Engineer: The target is START domain-containing protein 10 from Rhabditida: MRVNVARVWEDADYVKVRNMCDSTQGWHEVYKKKMITVYTQSVPCSHYQMIKAEAKFPDVLPSVAYDVLHDSSYRAHWDRHMAAQCYIGMINPNNDIGYYALTAMPPIRARDFVMQRSWLDTGDEKMICGHSVCHQDYPPMKGFIRATALLSAYLIRPFDENGCQITYISHSDPKGKLPTWLVNRLTRVIAPKVIKRLHKACLAYPDWKEDNQPHLKPWIFAEQQMEFPRVDLSKCQPQEYEQEIIDESSERPSKEIDVEEE

The starting minibinder is: MTVLEQIEAILNNDELDAVETIMALLRLAAASIRERRRRIRERGGRDREKDKEDREMIRLLFDLAAFLYFELGDISWFH

Computed backbone of the complex, before any changes:
């Protein structure tokens, strides 16, 4: 398993992500309905495609979208597929590391992530970016497939008087052997549905936040981070873990029995 | 309708949300498993070629659902 290095993001890292969001070159449109457009792009020397989703939310302020994407307490309110979430620590006021686990959907095994987040608010635009890292206290866990996200990023800008526009980039190792045309097809299906789910979450957030510690926004107010644990970067050295290729339909070890699938 | 046509119908159904789409594929897999078992029981054993086709289709359904679930987790990540 390969992951990116845990480190403080520099301006050039954010510029690279913004350029990916704004560029039209190399992107192939695979979905366009209403105010959502989805693209894919092949990466040289990689089996994995990047996904870009663009959406306009004319009824969601940029600050609300930014808060929704940051607020882990809100995530627990609406995401019933989260099995566990642990804050590992901050690297600096704009970079942290956390652990996140999805529940199993039998026979689909549970997945977990160790992720660095890096964010930047320039006033004109807001960015929240993430990538997988290693942490030696959080090795691949028994019962979970350690997932790898090479890049997960949101770029948020104003749209209209009262809205925002969101560009999402994803580059991940899906851990499967699906052909490229099918990956593109599935991306077309799932990306707009997840964006619509994000939109609904944004619409409900202001009312929820008023009832749930409305002043607690550590991603805005750095003084609220004073008691957060700090990451020991010496524990975050890249590691290579051997993981078997997963065929969830045939992981039964019997000579006599066809795979029983649920 | 063939299982492939049912997969296409599920994937093209804009009324299903992300989780509902995944669950529809898993329900189709479960139905395909039950149908495979029924055919084996009625025949009194396995037809080698038909059984291979059934297992390959069931495997495809689970691979599709797993990929979508991974993408749901990845896209929805905002910790």
């Amino acid at each position: 398993m390969r992951v990116n290095v845990a480190r403080v993001w520099e301006d050039a890292d954010y510029v690279k992500v913004r350029n990916m969001c704004d560029s039209t070159q190399g992107w192939h449109e695979v979905y366009k309905k209403k105010m959502i457009t989805v693209y894919t792009q092949s990466v040289p020397c990689s089996h994995y495609q990047m996904i870009k989703a663009e959406a306009k939310f004319p009824d969601v302020l940029p600050s609300v979208a930014y808060d929704v994407l940051h607020d882990s307490s809100y995530r627990a309110h609406w995401d019933r597929h989260m099995a566990a979430q642990c804050y590992i620590g901050m690297i600096n006021p704009n970079n942290d590391i956390g652990y996140y686990a999805l529940t199993a959907m039998p026979p689909i095994r549970a997945r977990d992530f160790v992720m660095q987040r890096s964010w930047l608010d320039t006033g004109d635009e807001k960015m929240i970016c993430g990538h997988s890292v290693c942490h030696q206290d959080y090795p691949p866990m028994k019962g979970f497939i350690r997932a790898t996200a090479l890049l997960s990023a949101y770029l948020i800008r104003p749209f209209d008087e009262n809205g925002c526009q969101i560009t999402y980039i994803s580059h991940s190792d899906p851990k499967g052997k699906l052909p490229t045309w099918l990956v593109n097809r599935l991306t077309r299906v799932i990306a707009p549905k997840v964006i619509k789910r994000l939109h609904k979450a944004c619409l409900a957030y202001p009312d929820w936040k008023e009832d749930n510690q409305p002043h607690l926004k550590p991603w805005i107010f750095a003084e609220q981070q004073m008691e957060f644990p700090r990451v020991d970067l010496s524990k975050c050295q890249p590691q290579e873990y051997e993981q078997e290729i997963i065929d969830e339909s045939s992981e039964r070890p019997s000579k006599e029995i066809d795979v029983e699938e649920e | 309708m063939t299982v492939l046509e049912q997969i296409e119908a599920i994937l093209n159904n804009d009324e299903l949300d992300a989780v509902e789409t995944i669950m529809a594929l898993l329900r189709l897999a479960a139905a395909s498993i039950r149908e495979r078992r029924r055919r084996i029981r009625e025949r009194g054993g396995r037809d080698r070629e038909k059984d291979k086709e059934d297992r390959e289709m069931i495997r495809l359904l689970f691979d599709l659902a797993a990929f979508l679930y991974f993408e749901l987790g990845d896209i929805s990540w905002f910790h």

Analyst: All structures and binding changes here are computed predictions, not laboratory measurements.

Engineer: Binder I75 rests against target Y168 and V194, with backbone hydrogen bonds to Y154 and Y168. Binder F78 touches target L69, R75 and W78. Do I75V and F78S together hurt binding?

Analyst: Yes, they hurt predicted binding, so the start remains the working design. The variant cannot be placed reliably, leaving its contacts unknown. Both substitutions remove nonpolar surface, which may explain the loss.

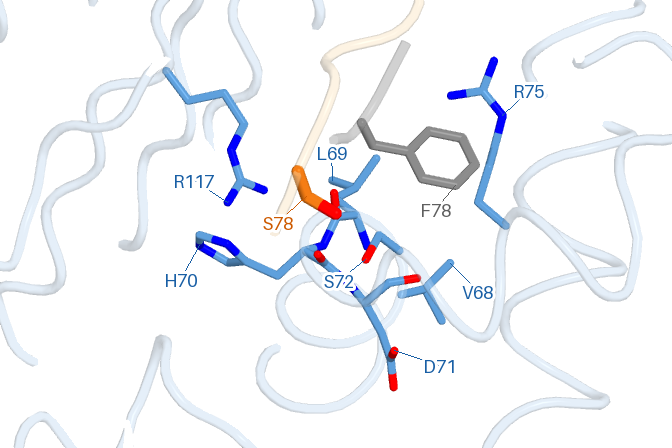
F78S, laid onto the earlier pose near target L69 and R75, with the old side chain gray, the new one orange and target residues blue. The close-ups each come from a single predicted structure, whose polar contacts are dashed; some don't hold up in repeat predictions, and the text doesn't count them.

Engineer: I33, in the binder's second helix, has no consistent target contact. Does I33D weaken binding?

Analyst: Yes, it is predicted to, and it is dropped. The aspartate only grazes target R252. The binder shifts, and its distant I75 and F78 lose contacts with target Y154 and W78, so the harm may be indirect.

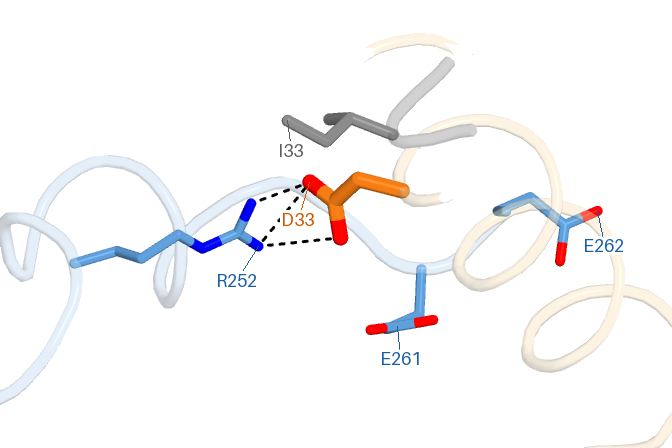
I33D near target R252, E261 and E262.

Engineer: F67, in the binder's third helix, lies against target P174, L178, V183 and L186. Would you expect F67Q to destabilise the complex?

Analyst: No, the complex is likely much more stable, and F67Q enters the working design. Glutamine keeps those contacts except P174, while binder E71 gains a hydrogen bond to target T187. A slimmer, flexible side chain may let the helix settle better.

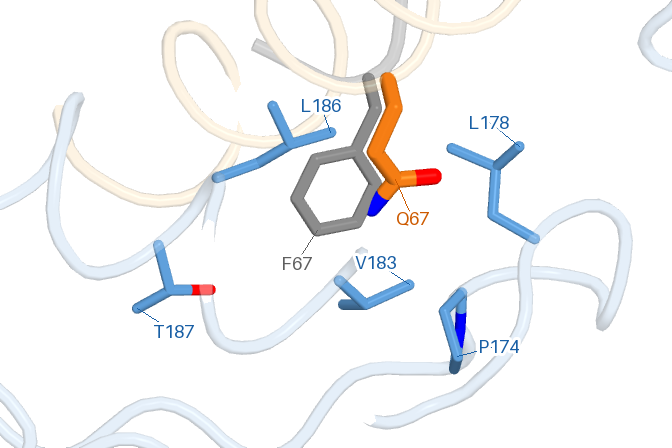
F67Q among target P174, L178, V183, L186 and T187.

Engineer: Binder F62, on the same helix, touches target P107 and S249. Does F62Y hurt binding?

Analyst: Yes, modelled binding suffers, so phenylalanine stays. Tyrosine touches the same residues, and the contacts don't explain the loss.

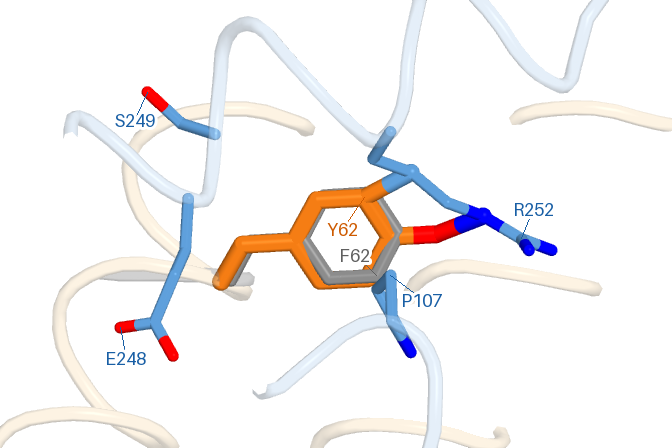
F62Y beside target P107 and S249.

Engineer: Binder A18 touches target I190, binder A66 touches target I108, and binder K52 and R55 have no regular partners. Does combining A18Y, K52E, R55E and A66D weaken binding?

Analyst: Yes, predicted binding falls sharply, and the variant is discarded. The tyrosine reaches target I190, K193 and V194, the aspartate pairs with target R111, and neither new glutamate engages. But the binder moves, and its E71 loses target T187. Added bulk or negative charge could be responsible.

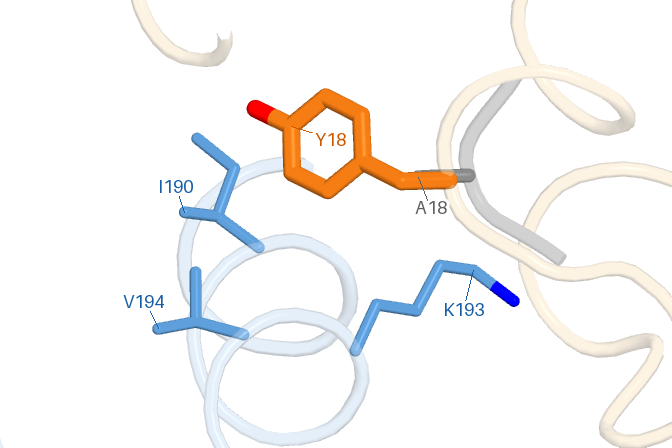
A18Y beside target I190, K193 and V194.

Engineer: L11, in the binder's first helix, sits on target L186 and V189. Binder D74 hydrogen-bonds to target Y168, S170 and S172. Would you expect L11E with D74R to destabilise the complex?

Analyst: Yes, it is likely destabilised, so neither is kept. Arginine preserves those hydrogen bonds and reaches target I51. Glutamate leaves target L186 and forms a salt bridge with R185, which loses its bonds to binder E8 and N12. The new pairing may simply displace useful ones.

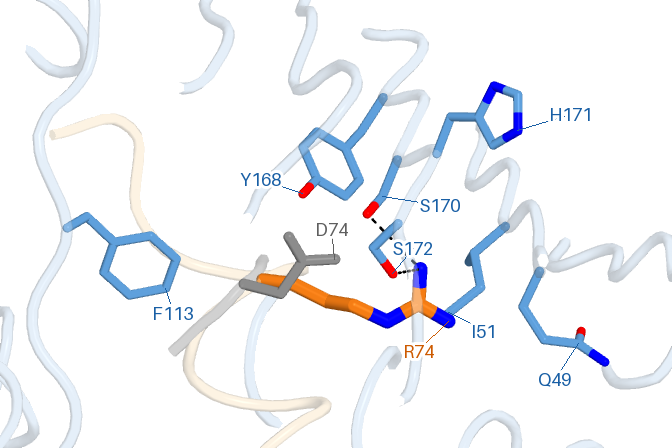
D74R near target I51, Y168, S170 and S172.

Engineer: Binder F70 touches target S172, D173 and P174. Binder W77 contacts target Y100, M115 and G130 and hydrogen-bonds to S152 and R75. Do F70N and W77F hurt binding?

Analyst: No, they are predicted to help, and both are kept. Asparagine hydrogen-bonds to target R111, while phenylalanine keeps target R75, Y100 and M115 and trades G130 and S152 for F113. A polar residue may suit the first site and a smaller ring the second, though their effects aren't separated.

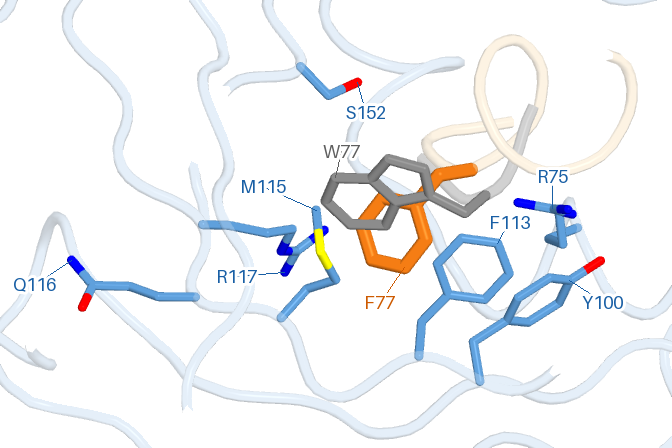
W77F among target Y100, F113, M115 and S152.

Engineer: Binder L11 still covers target L186 and V189, and the binder's loop residue L16 makes a backbone hydrogen bond to target K193. Do L11Q and L16R weaken binding?

Analyst: Yes, severely in the prediction, so both leucines stay. Arginine keeps the backbone bond, and glutamine touches target R185, L186 and V189, but binder N12 loses its bond to target R185. An amide may cover that nonpolar patch poorly, although L16R could also contribute.

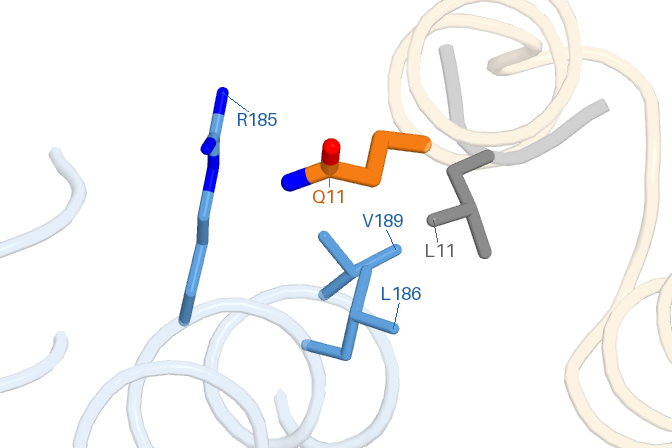
L11Q against target R185, L186 and V189.

Engineer: Binder L4 has no lasting contact, and binder F62 touches target P107, S249 and I257. Binder E71 hydrogen-bonds to target T187 and touches I190, while binder D74 bonds to target Y168 and S172. Would you expect L4F, F62Y, E71R and D74E together to destabilise the complex?

Analyst: No, it is likely stabilised greatly, and all four join the working design. Phenylalanine meets target W181, and tyrosine lies against target I108, E248 and S249. Arginine keeps target I190 and hydrogen-bonds to S170, while glutamate bonds to target Y168 and S170. The binder repositions, its D17 gaining a salt bridge with target R197. The aromatic contact and longer polar side chains may favor this seating. F62Y was unfavorable alone, so it may either suit the new pose or be outweighed.

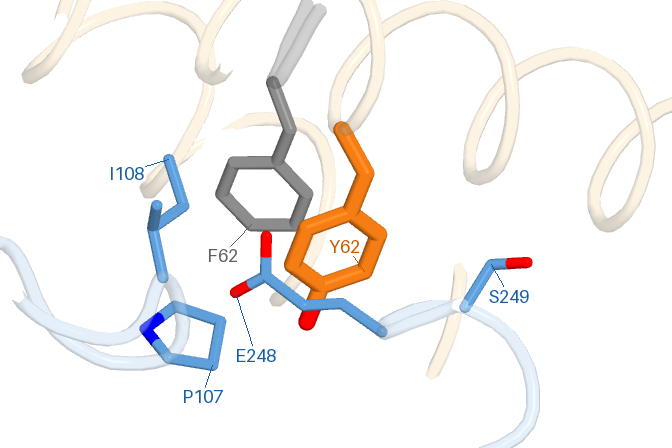
F62Y near target P107, I108, E248 and S249, with the old binder laid onto the new pose.

Engineer: Binder F4 now touches target W181, and binder F77 touches target Y100, F113 and M115. Do F4I and F77V hurt binding?

Analyst: No, predicted binding is essentially unchanged, and the working design stands. Isoleucine still meets target W181. Valine touches target Y100 and R117, with a backbone hydrogen bond to R75. Nonpolar side chains without rings appear sufficient here.

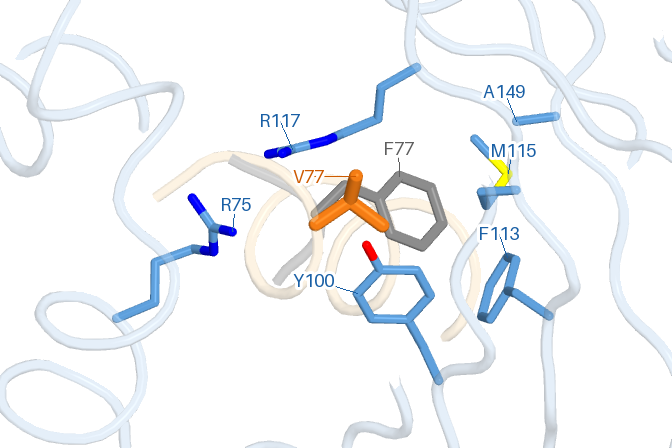
F77V near target R75, Y100, F113 and R117.

Engineer: Binder N70 hydrogen-bonds to the backbone of target T148 and touches S172 and P174. Binder F78 contacts target R117, I128, C129, S152 and Y154. Do N70Q and F78S weaken binding?

Analyst: No, computed binding looks unaffected, and neither is adopted. Glutamine reproduces the asparagine's contacts, while serine retains only target Y154. New hydrogen bonds from binder Q67 and R71 to target Q49 may compensate. This casts suspicion on I75V in the first variant, though the surrounding design differs.

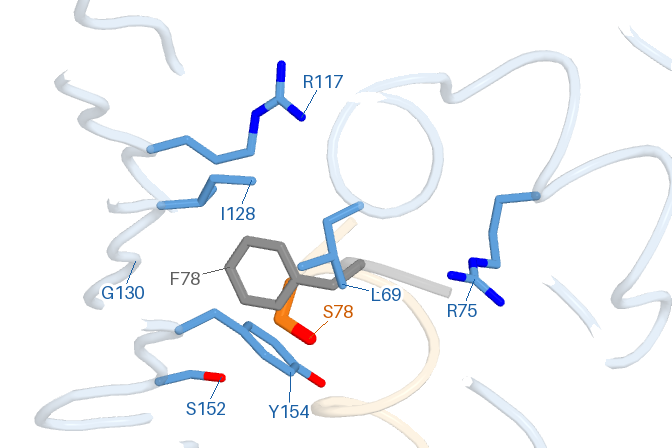
F78S near target R117, I128, S152 and Y154.

Engineer: Binder L11 rests on target L186 and V189, and binder A30 on target M105. Binder R37 skims target P107, E248, S249 and D258. Binder D63 touches target G176 and L178 and bonds to the K177 backbone. Would you expect L11F, A30S, R37P and D63E to destabilise the complex?

Analyst: Yes, it is likely much less stable, and none is kept. Phenylalanine adds target R185, but serine and proline make no consistent contact, and glutamate only brushes the target. The binder shifts, its F4 and D17 losing target W181 and R197. Proline may disrupt the second helix, though any of the four could contribute.

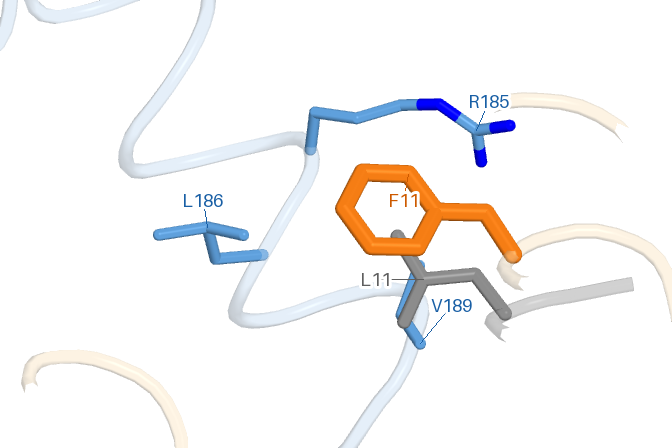
L11F against target R185, L186 and V189.

Engineer: Binder R71 hydrogen-bonds to target S170 and leans on I190. Does R71I hurt binding?

Analyst: No, modelled binding is about the same, and arginine stays. Isoleucine keeps target I190 without the hydrogen bond, suggesting that bond is dispensable.

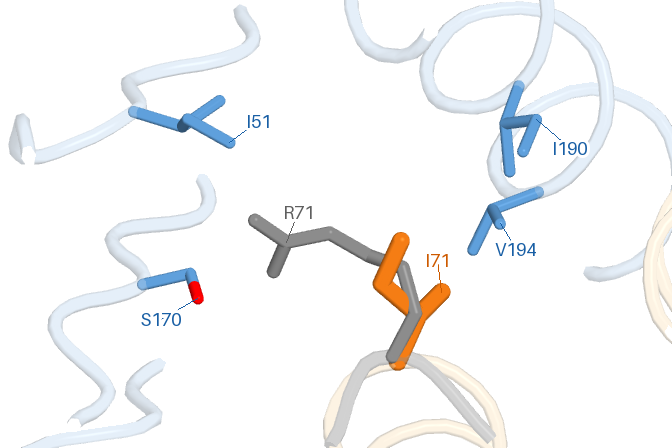
R71I near target S170 and I190.

Engineer: Binder I22 touches target I190, while binder G73 scarcely reaches target L102 and F113. Do I22L and G73L weaken binding?

Analyst: No, predicted binding looks unaffected, so the working design is unchanged. Binder L22 keeps the same partner, and binder L73 nestles against target Y100, L102 and F113. There seems to be room for a side chain, but the added contacts bring no evident gain.

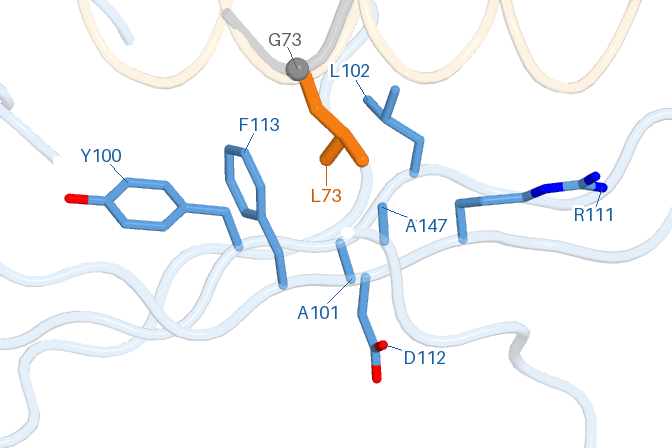
G73L beside target Y100, L102 and F113.

Engineer: Binder E8 forms a salt bridge with target R185. Would you expect E8Q to destabilise the complex?

Analyst: No, stability likely stays the same, and glutamate is retained. Glutamine hydrogen-bonds to the same arginine, so a neutral polar partner seems enough.

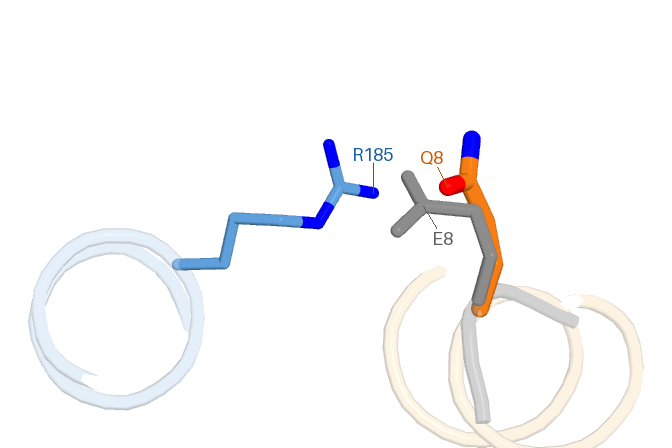
E8Q beside target R185.

Engineer: Which design is best overall?

Analyst: The one carrying L4F, F62Y, F67Q, F70N, E71R, D74E and W77F, predicted to bind far better than the start, with a confidently modelled interface: MTVFEQIEAILNNDELDAVETIMALLRLAAASIRERRRRIRERGGRDREKDKEDREMIRLLYDLAAQLYNRLGEISFFH

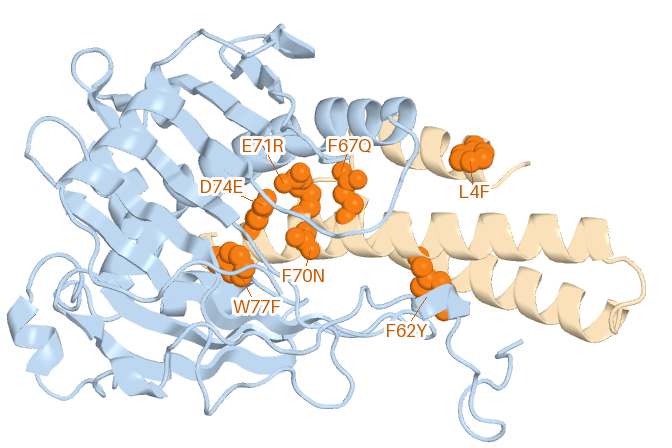
The final complex, with the target pale blue, the binder pale orange and side chains that differ from the start as orange spheres.

Engineer: What does this target want from a binder?

Analyst: The predictions favor a third helix that mixes polar and nonpolar contacts. The clearest preference is glutamine over phenylalanine at binder position 67, beside target L178. With support only from combined substitutions, they also favor an amide at 70 near the target's T148 backbone, glutamate at 74 for target Y168 and S170, and a nonpolar residue smaller than tryptophan at 77 against target Y100. Arginine or isoleucine serves at 71 against target I190.

On the binder's first helix, they favor phenylalanine or isoleucine at 4 against target W181, a hydrogen-bond acceptor at 8 for target R185, and leucine at 11 on target L186 and V189. Every variant replacing that leucine fares worse, though each carries other substitutions.

They argue against aspartate at binder position 33 and, less directly, against proline in the second helix or bulk at 18 combined with extra acidic residues on the third. More contact alone, as at 73, does not assure better predicted binding.